# Side-chain substitutions in a minibinder against a DUF6876 protein

The site on this bacterial DUF6876 domain-containing protein mixes aromatic rings with acidic side chains and exposed backbone. A binder must cover the nonpolar surfaces without leaving buried polar groups short of partners.

Target sequence: MKTPRQIVTELKQFTGSSIFYKHWLGLKYTDGIKYLADETNCYWLLDAIFSHQTKKLLSNPNLQEFQIWHLRVDNNSGVLICEWDTNQELLRQEIEYTDFPLSHIKLYLVETVLILPSEY

Starting 68-residue binder: MSRREQYEEIMRRSLELLAEREPRVRSARLEGDDIVIRFRDGREKRSEFVYEEDFTEPMREFLEEVFQ

Predicted complex (target, then binder):
Amino acid sequence: MKTPRQIVTELKQFTGSSIFYKHWLGLKYTDGIKYLADETNCYWLLDAIFSHQTKKLLSNPNLQEFQIWHLRVDNNSGVLICEWDTNQELLRQEIEYTDFPLSHIKLYLVETVLILPSEY
Amino acid sequence: MSRREQYEEIMRRSLELLAEREPRVRSARLEGDDIVIRFRDGREKRSEFVYEEDFTEPMREFLEEVFQ
Repeated sequence: MKTPRQIVTELKQFTGSSIFYKHWLGLKYTDGIKYLADETNCYWLLDAIFSHQTKKLLSNPNLQEFQIWHLRVDNNSGVLICEWDTNQELLRQEIEYTDFPLSHIKLYLVETVLILPSEY
Repeated sequence: MSRREQYEEIMRRSLELLAEREPRVRSARLEGDDIVIRFRDGREKRSEFVYEEDFTEPMREFLEEVFQ
């Protein structure tokens, strides 16, 4: 089983993707996101992010092109945050329990594709 | 909220999006432990919702089957 440090190191190796995977809600994700989800069992995080792509959220034009998503974890609980720009929080969802192995992960949703920051 | 309630909320939002985007669907809802899709032509399709599992691939497979 890989350590958090090993996972973070390996995530940095994803600098672009030639293949996109399609989520059942029609949004897409990269090889780097698939690796993250497989290694950490965080497909629920993808589901959560994609479930927020509602008409209400997307009525904000800043969010239609680019969204920043953070998961922060402490003591097996966490918070999922969407920002439209650095430090501009728009949405917060409390996560009562998670065994996600990293204390923080930042993801970008670029139009309809979820990516790692290293793939931007 | 509990882990089950979190997954149910995620699924409920997701099913609302599905129904908004798919014109053949009259409604998509969680009813008890089932995902229930009702079509405008009167068909009804059901799948069990098991919150402990990754649903990305099972949902994709279910939707491919019901929309064939």

All structures and binding effects described here come from computation, and none has been measured. Each mutant is built from and compared with the reference, the best design up to that point. Residues belong to the binder unless identified as the target's.

## 1. R60->W

R60->W leaves predicted affinity about the same. The arginine, in helix 2, only grazes target W24, whereas tryptophan lies against target K22, H23 and W24. The extra contact brings no evident benefit, and arginine stays.

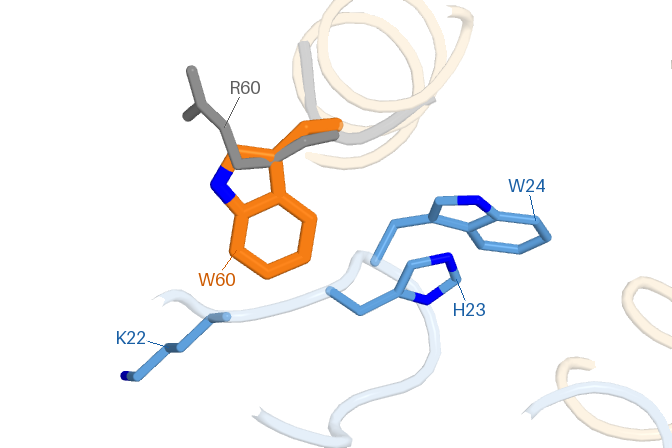
R60->W, with the old side chain in gray, the new one in orange and target K22, H23 and W24 in blue. In every panel, a dashed line is a polar contact in that particular model; the text counts only contacts that most of the models share.

## 2. I10->K

I10->K is expected to hurt severely. The isoleucine, in helix 1, rests on target D47 and A48, and the mutant cannot be placed reliably. Despite the nearby acid, burying a charge here probably costs too much.

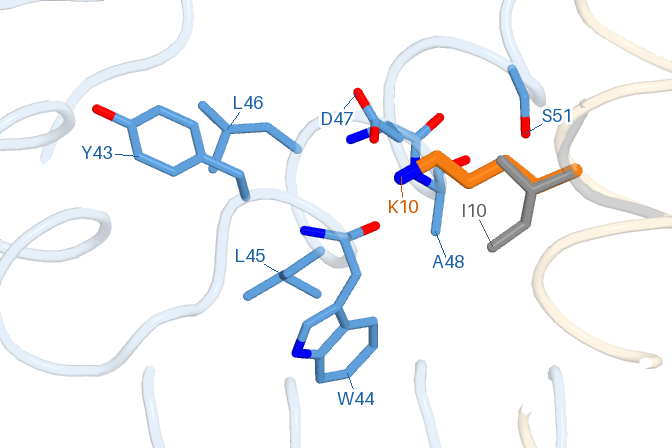
I10->K, overlaid on the earlier pose, near target W44, D47 and A48.

## 3. E53->D/D54->N/T56->Q

E53->D/D54->N/T56->Q comes out ahead in the prediction and becomes the reference. In the loop, D53 meets target N41 where glutamate has no steady partner, and N54 preserves the contact with target Y43. In helix 2, glutamine turns threonine's marginal contacts into packing with target H23, Y29 and Y43 and a hydrogen bond to that Y29. Its longer reach may contribute, but no substitution is tested alone.

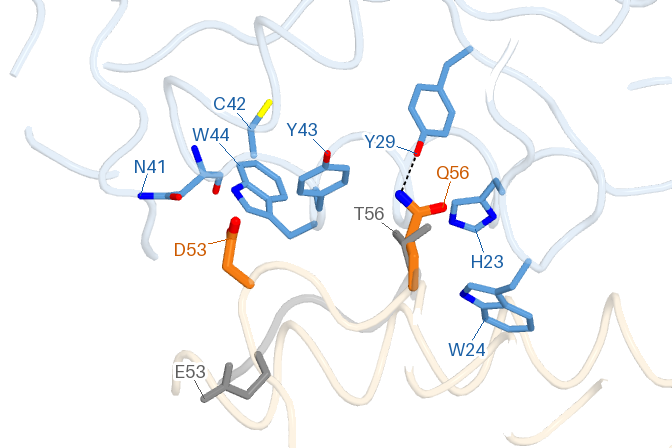
T56->Q and E53->D beside target H23, Y29, N41 and Y43.

## 4. N54->L

Predicted affinity is much lower with N54->L. Leucine gives up the contact with target Y43 and only brushes target D47. The binder shifts, separating Q56 from target H23 and M59 from target W24. A small polar loop residue may help position helix 2.

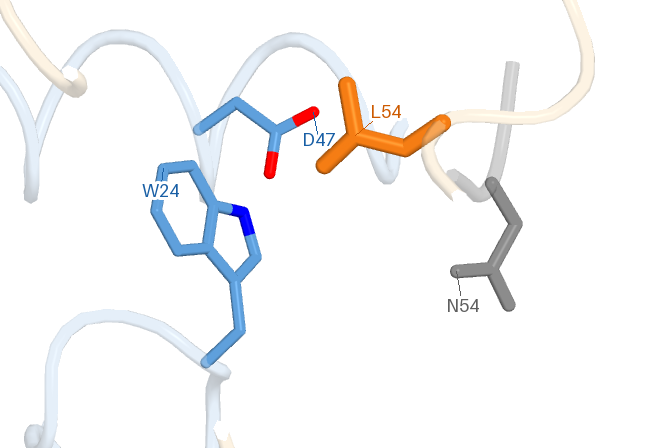
N54->L near target W24 and D47, with the old binder overlaid on the new pose.

## 5. S14->A

S14->A makes little difference to the prediction. This helix 1 position keeps its contact with target W24 but loses target L25, while hydrogen bonds elsewhere are both gained and lost. The hydroxyl appears dispensable, although the reference is unchanged.

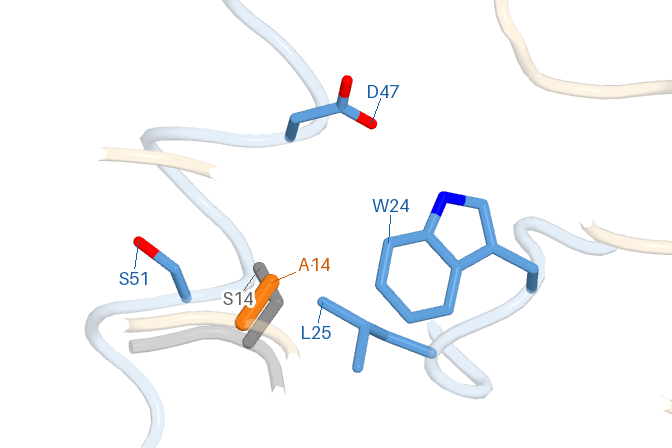
S14->A beside target W24, L25 and S51.

## 6. Q6->M

Q6->M is expected to be neutral and is not retained. Glutamine, in helix 1, hydrogen-bonds to the backbone of target E96 and Y97, while methionine lies against target W44 and I95. Nonpolar contact plausibly offsets the lost bonds.

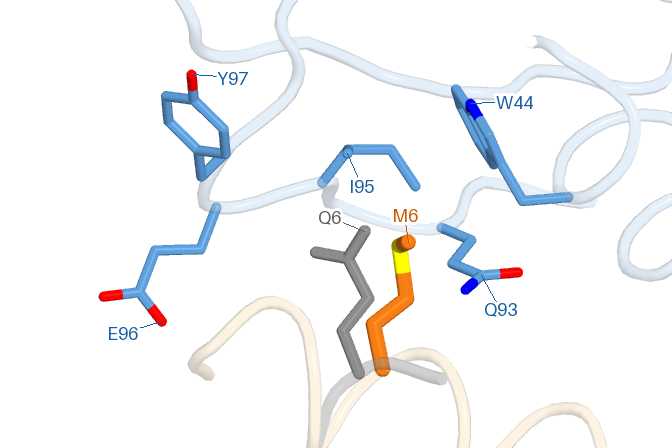
Q6->M with target W44, I95, E96 and Y97.

## 7. R3->D/E20->H/N54->R

R3->D/E20->H/N54->R comes out behind in the prediction. Position 3 still meets target Y97 despite the charge reversal, but H20 has less contact with target K55, and R54 leaves target Y43. That last loss echoes N54->L, though any of the three could be responsible.

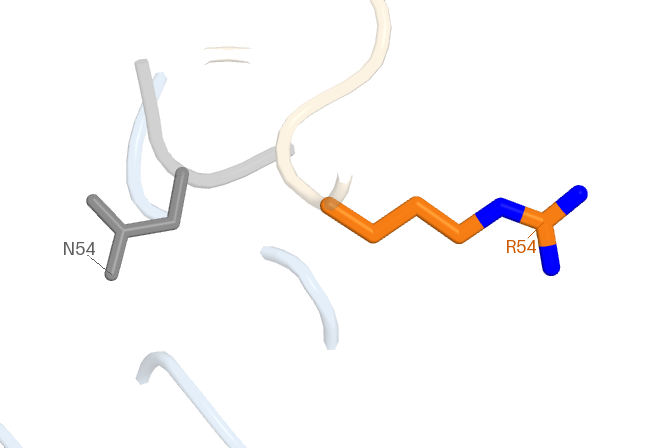
N54->R, with the old binder overlaid on the new pose and no target residue close enough to draw.

## 8. L18->Y/E20->F/R21->L/M59->R

L18->Y/E20->F/R21->L/M59->R is expected to hurt greatly. Y18 reaches target W24 and F20 stays against target K55, but leucine cannot replace the hydrogen bonds from R21 to the backbone of target L25 and Q53. R59 also loses methionine's contact with target W24, and the pose shifts. These losses probably outweigh the added aromatic packing.

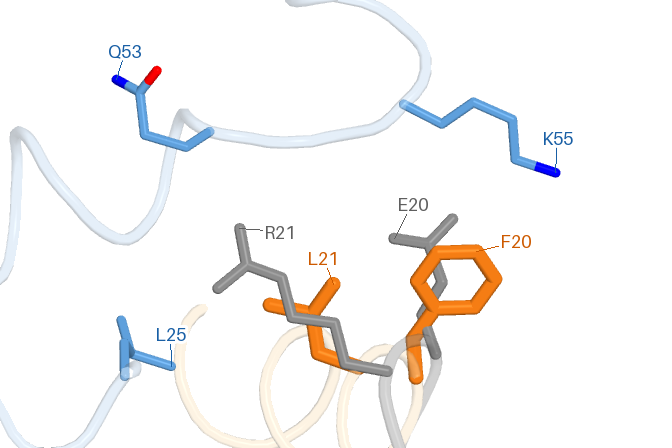
E20->F and R21->L near target L25, Q53 and K55.

## 9. M1->R

With M1->R, predicted affinity is higher, and the mutant becomes the reference. The terminal methionine touches target E96 and bonds to it through the backbone. Arginine forms a salt bridge with this acid, a likely source of the gain. Y7 also acquires packing and a hydrogen bond with target D47.

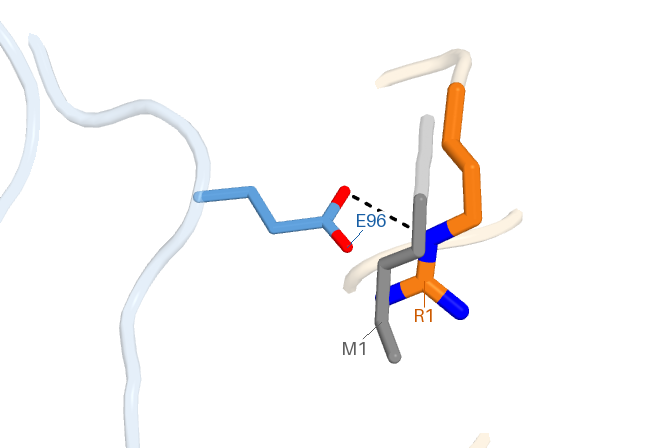
M1->R beside target E96.

## 10. E20->D

E20->D comes out level in the prediction, so glutamate stays. The shorter acid no longer reaches target K55 from helix 1, suggesting that this contact contributes little.

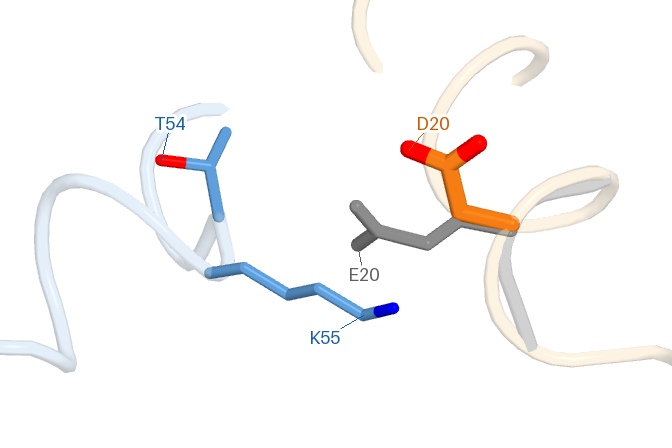
E20->D near target T54 and K55.

## 11. Y7->K

Y7->K lowers predicted affinity. The tyrosine, in helix 1, covers target W44 and D47 and hydrogen-bonds to the latter. Lysine finds no lasting partner, even with that acid nearby. The salt bridge from R1 to target E96 also disappears, so the cost may be partly indirect.

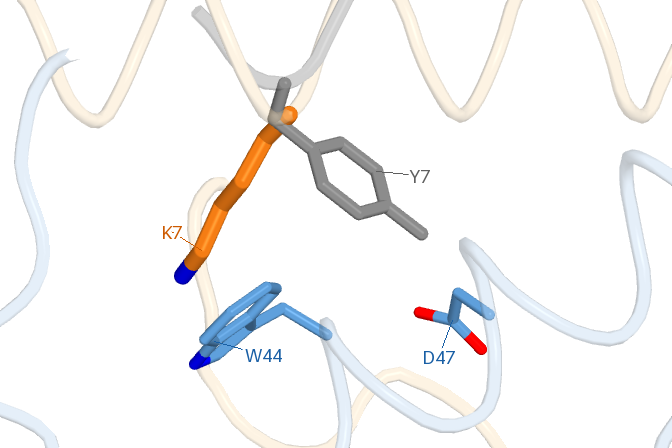
Y7->K with target W44 and D47.

## 12. R1->L/Y7->L/I10->L/L63->A

R1->L/Y7->L/I10->L/L63->A falls far behind in the prediction. L10 keeps isoleucine's partners and adds target W44, but L1 cannot form a salt bridge with target E96. The smaller L7 and A63 scarcely reach target W44 and W24, respectively. The penalty cannot be assigned to one substitution.

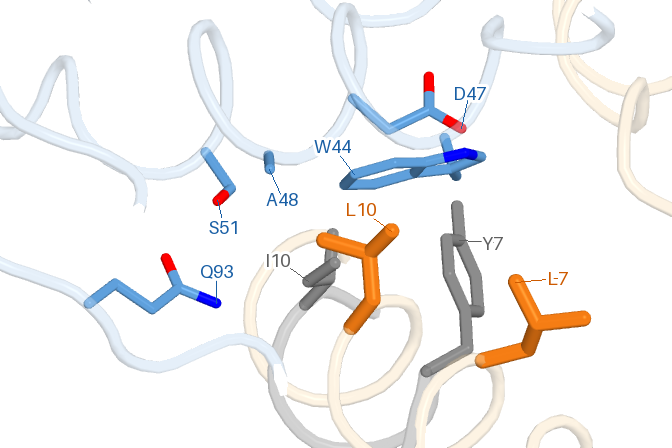
I10->L and Y7->L near target W44, D47 and A48.

## 13. S14->Y/D53->T/Q56->V

Predicted affinity drops sharply with S14->Y/D53->T/Q56->V. Y14 spreads across target H23, W24, F50 and S51. However, T53 loses the hydrogen bond to target N41, and V56 retains packing but forfeits glutamine's bonds to target H23, D47 and the W24 backbone. Added bulk apparently fails to compensate for these polar contacts.

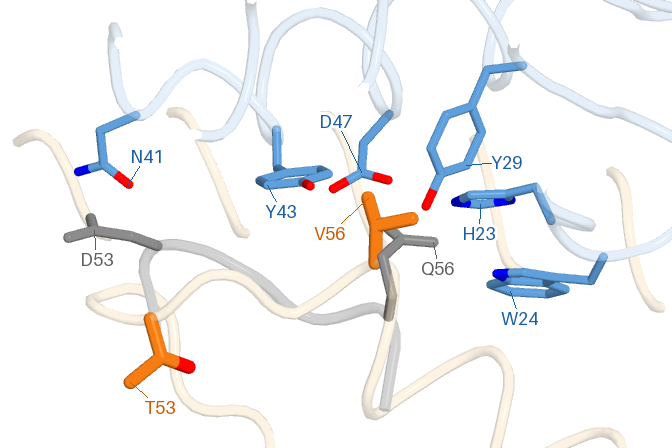
Q56->V and D53->T with target H23, Y29, N41 and Y43.

## 14. R3->K/R13->H/M59->F

R3->K/R13->H/M59->F is expected to hurt badly. K3 keeps the salt bridge with target D99, and F59 remains on target W24. In helix 1, R13 hydrogen-bonds to target S51, H52 and Q93, whereas the shorter histidine only skims the serine. This is the likeliest cause, though it is not isolated.

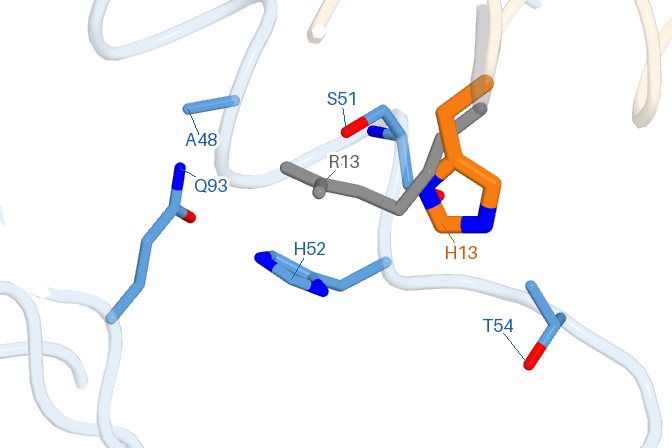
R13->H near target S51, H52 and Q93.

## 15. L17->V

L17->V is expected to help and is carried forward. Leucine, in helix 1, contacts target Q53 and T54, while valine sits against target L25, S51 and T54. E20 gains contact with target T54 and R21 with target L27, suggesting that the smaller side chain lets this end of the helix settle more snugly.

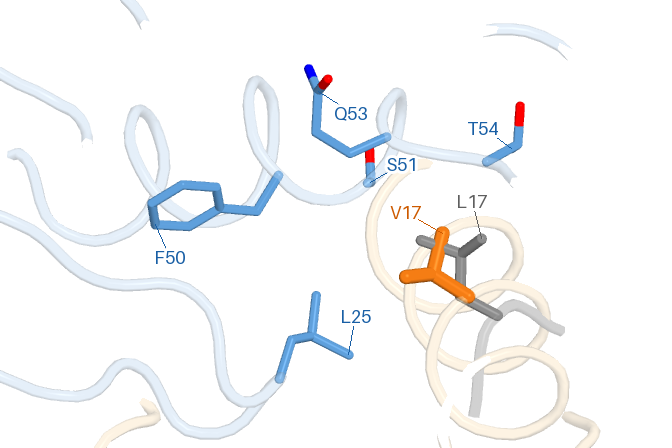
L17->V among target L25, S51, Q53 and T54.

## 16. I10->W/R13->K/L63->I

The prediction puts I10->W/R13->K/L63->I behind the reference. W10 gains target W44, Q93 and I95 but leaves target D47, and I63 stays on target W24. K13 lacks arginine's hydrogen bonds to target S51 and Q93. R1, Q6 and Y7 also lose polar contacts, perhaps because the large ring disturbs the seating of helix 1.

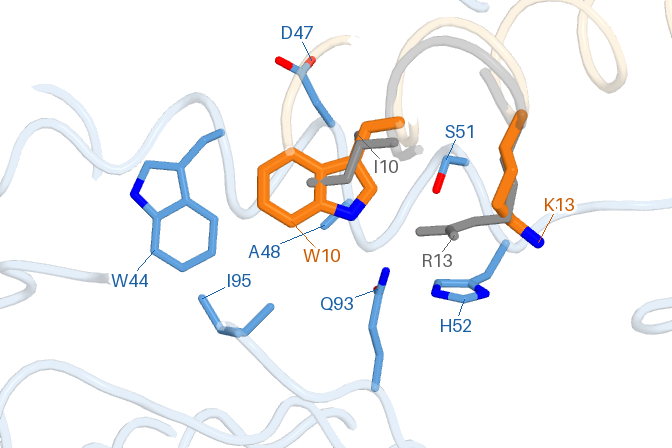
I10->W and R13->K with target W44, S51, Q93 and I95.

## 17. Y7->L/S14->A/E48->R/F55->Q

Y7->L/S14->A/E48->R/F55->Q raises predicted affinity and becomes the reference. A14 keeps target W24 and exchanges target L25 for S51, while L7 surrenders most of tyrosine's contacts. Position 48, in a strand, has no steady partner before or after, and position 55 remains marginal. D53 gains a backbone-to-backbone hydrogen bond with target W44 but loses its bond to target N41, and R13 loses bonds too. The contacts do not readily explain the gain.

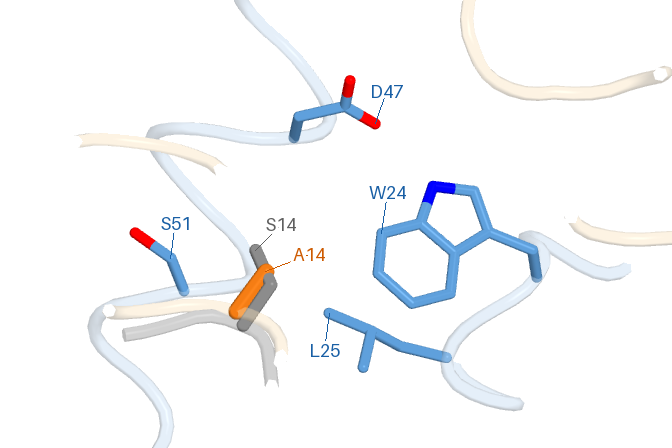
S14->A with target W24, L25, D47 and S51.

## 18. Q6->A

Predicted affinity is essentially unchanged by Q6->A, which is not kept. Alanine loses the packing with target I95 and the bonds to the backbone of target E96 and Y97. As with Q6->M, those bonds appear expendable.

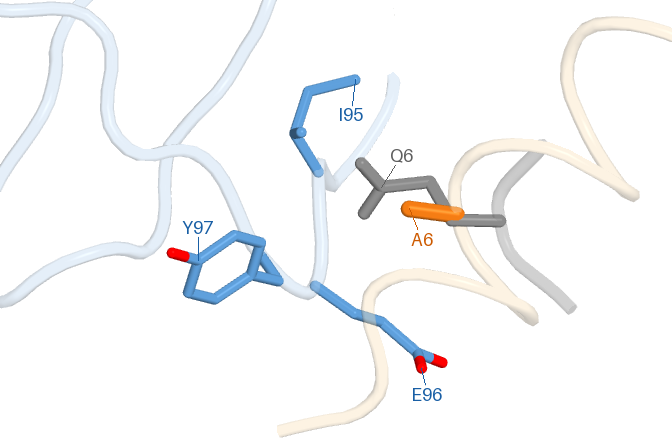
Q6->A beside target I95, E96 and Y97.

## The final design and what the predictions favor

Mutant 17 is the best overall, with a confidently modelled interface and much higher predicted affinity than the start. It carries M1->R/Y7->L/S14->A/L17->V/E48->R/E53->D/D54->N/F55->Q/T56->Q.

Final sequence: RSRREQLEEIMRRALEVLAEREPRVRSARLEGDDIVIRFRDGREKRSRFVYEDNQQEPMREFLEEVFQ

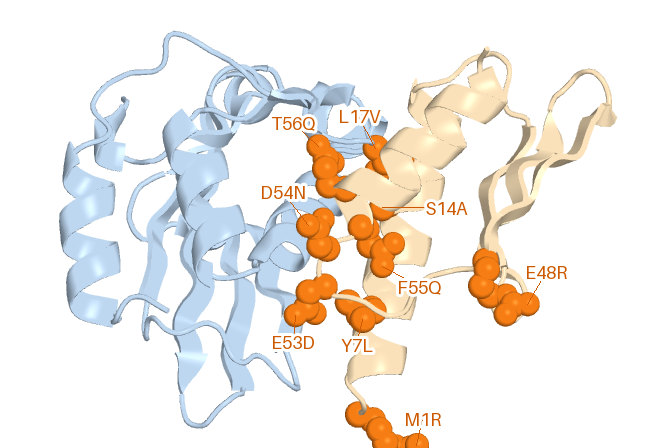
The final complex, with the target in pale blue, the binder in pale orange and side chains that differ from the start as orange spheres.

Along helix 1, the predictions favor compact side chains: isoleucine at 10 over target D47 and A48, alanine or serine at 14 against target W24, and valine at 17 by target L25 and T54. Arginine is favored at 1, near target E96, and apparently at 13 and 21, although those two are changed only in combinations. Positions 6 and 20 are tolerant, and position 7 accepts tyrosine or, in one combination, leucine.

In the loop and helix 2, the favored designs have aspartate at 53, a small polar residue at 54 against target Y43, glutamine at 56 near target H23 and Y29, and nonpolar residues at 59 and 63 around target W24. The predictions argue against lysine at 7 or 10, leucine at 54, and combinations that add bulk while sacrificing the hydrogen bonds of R21 or Q56.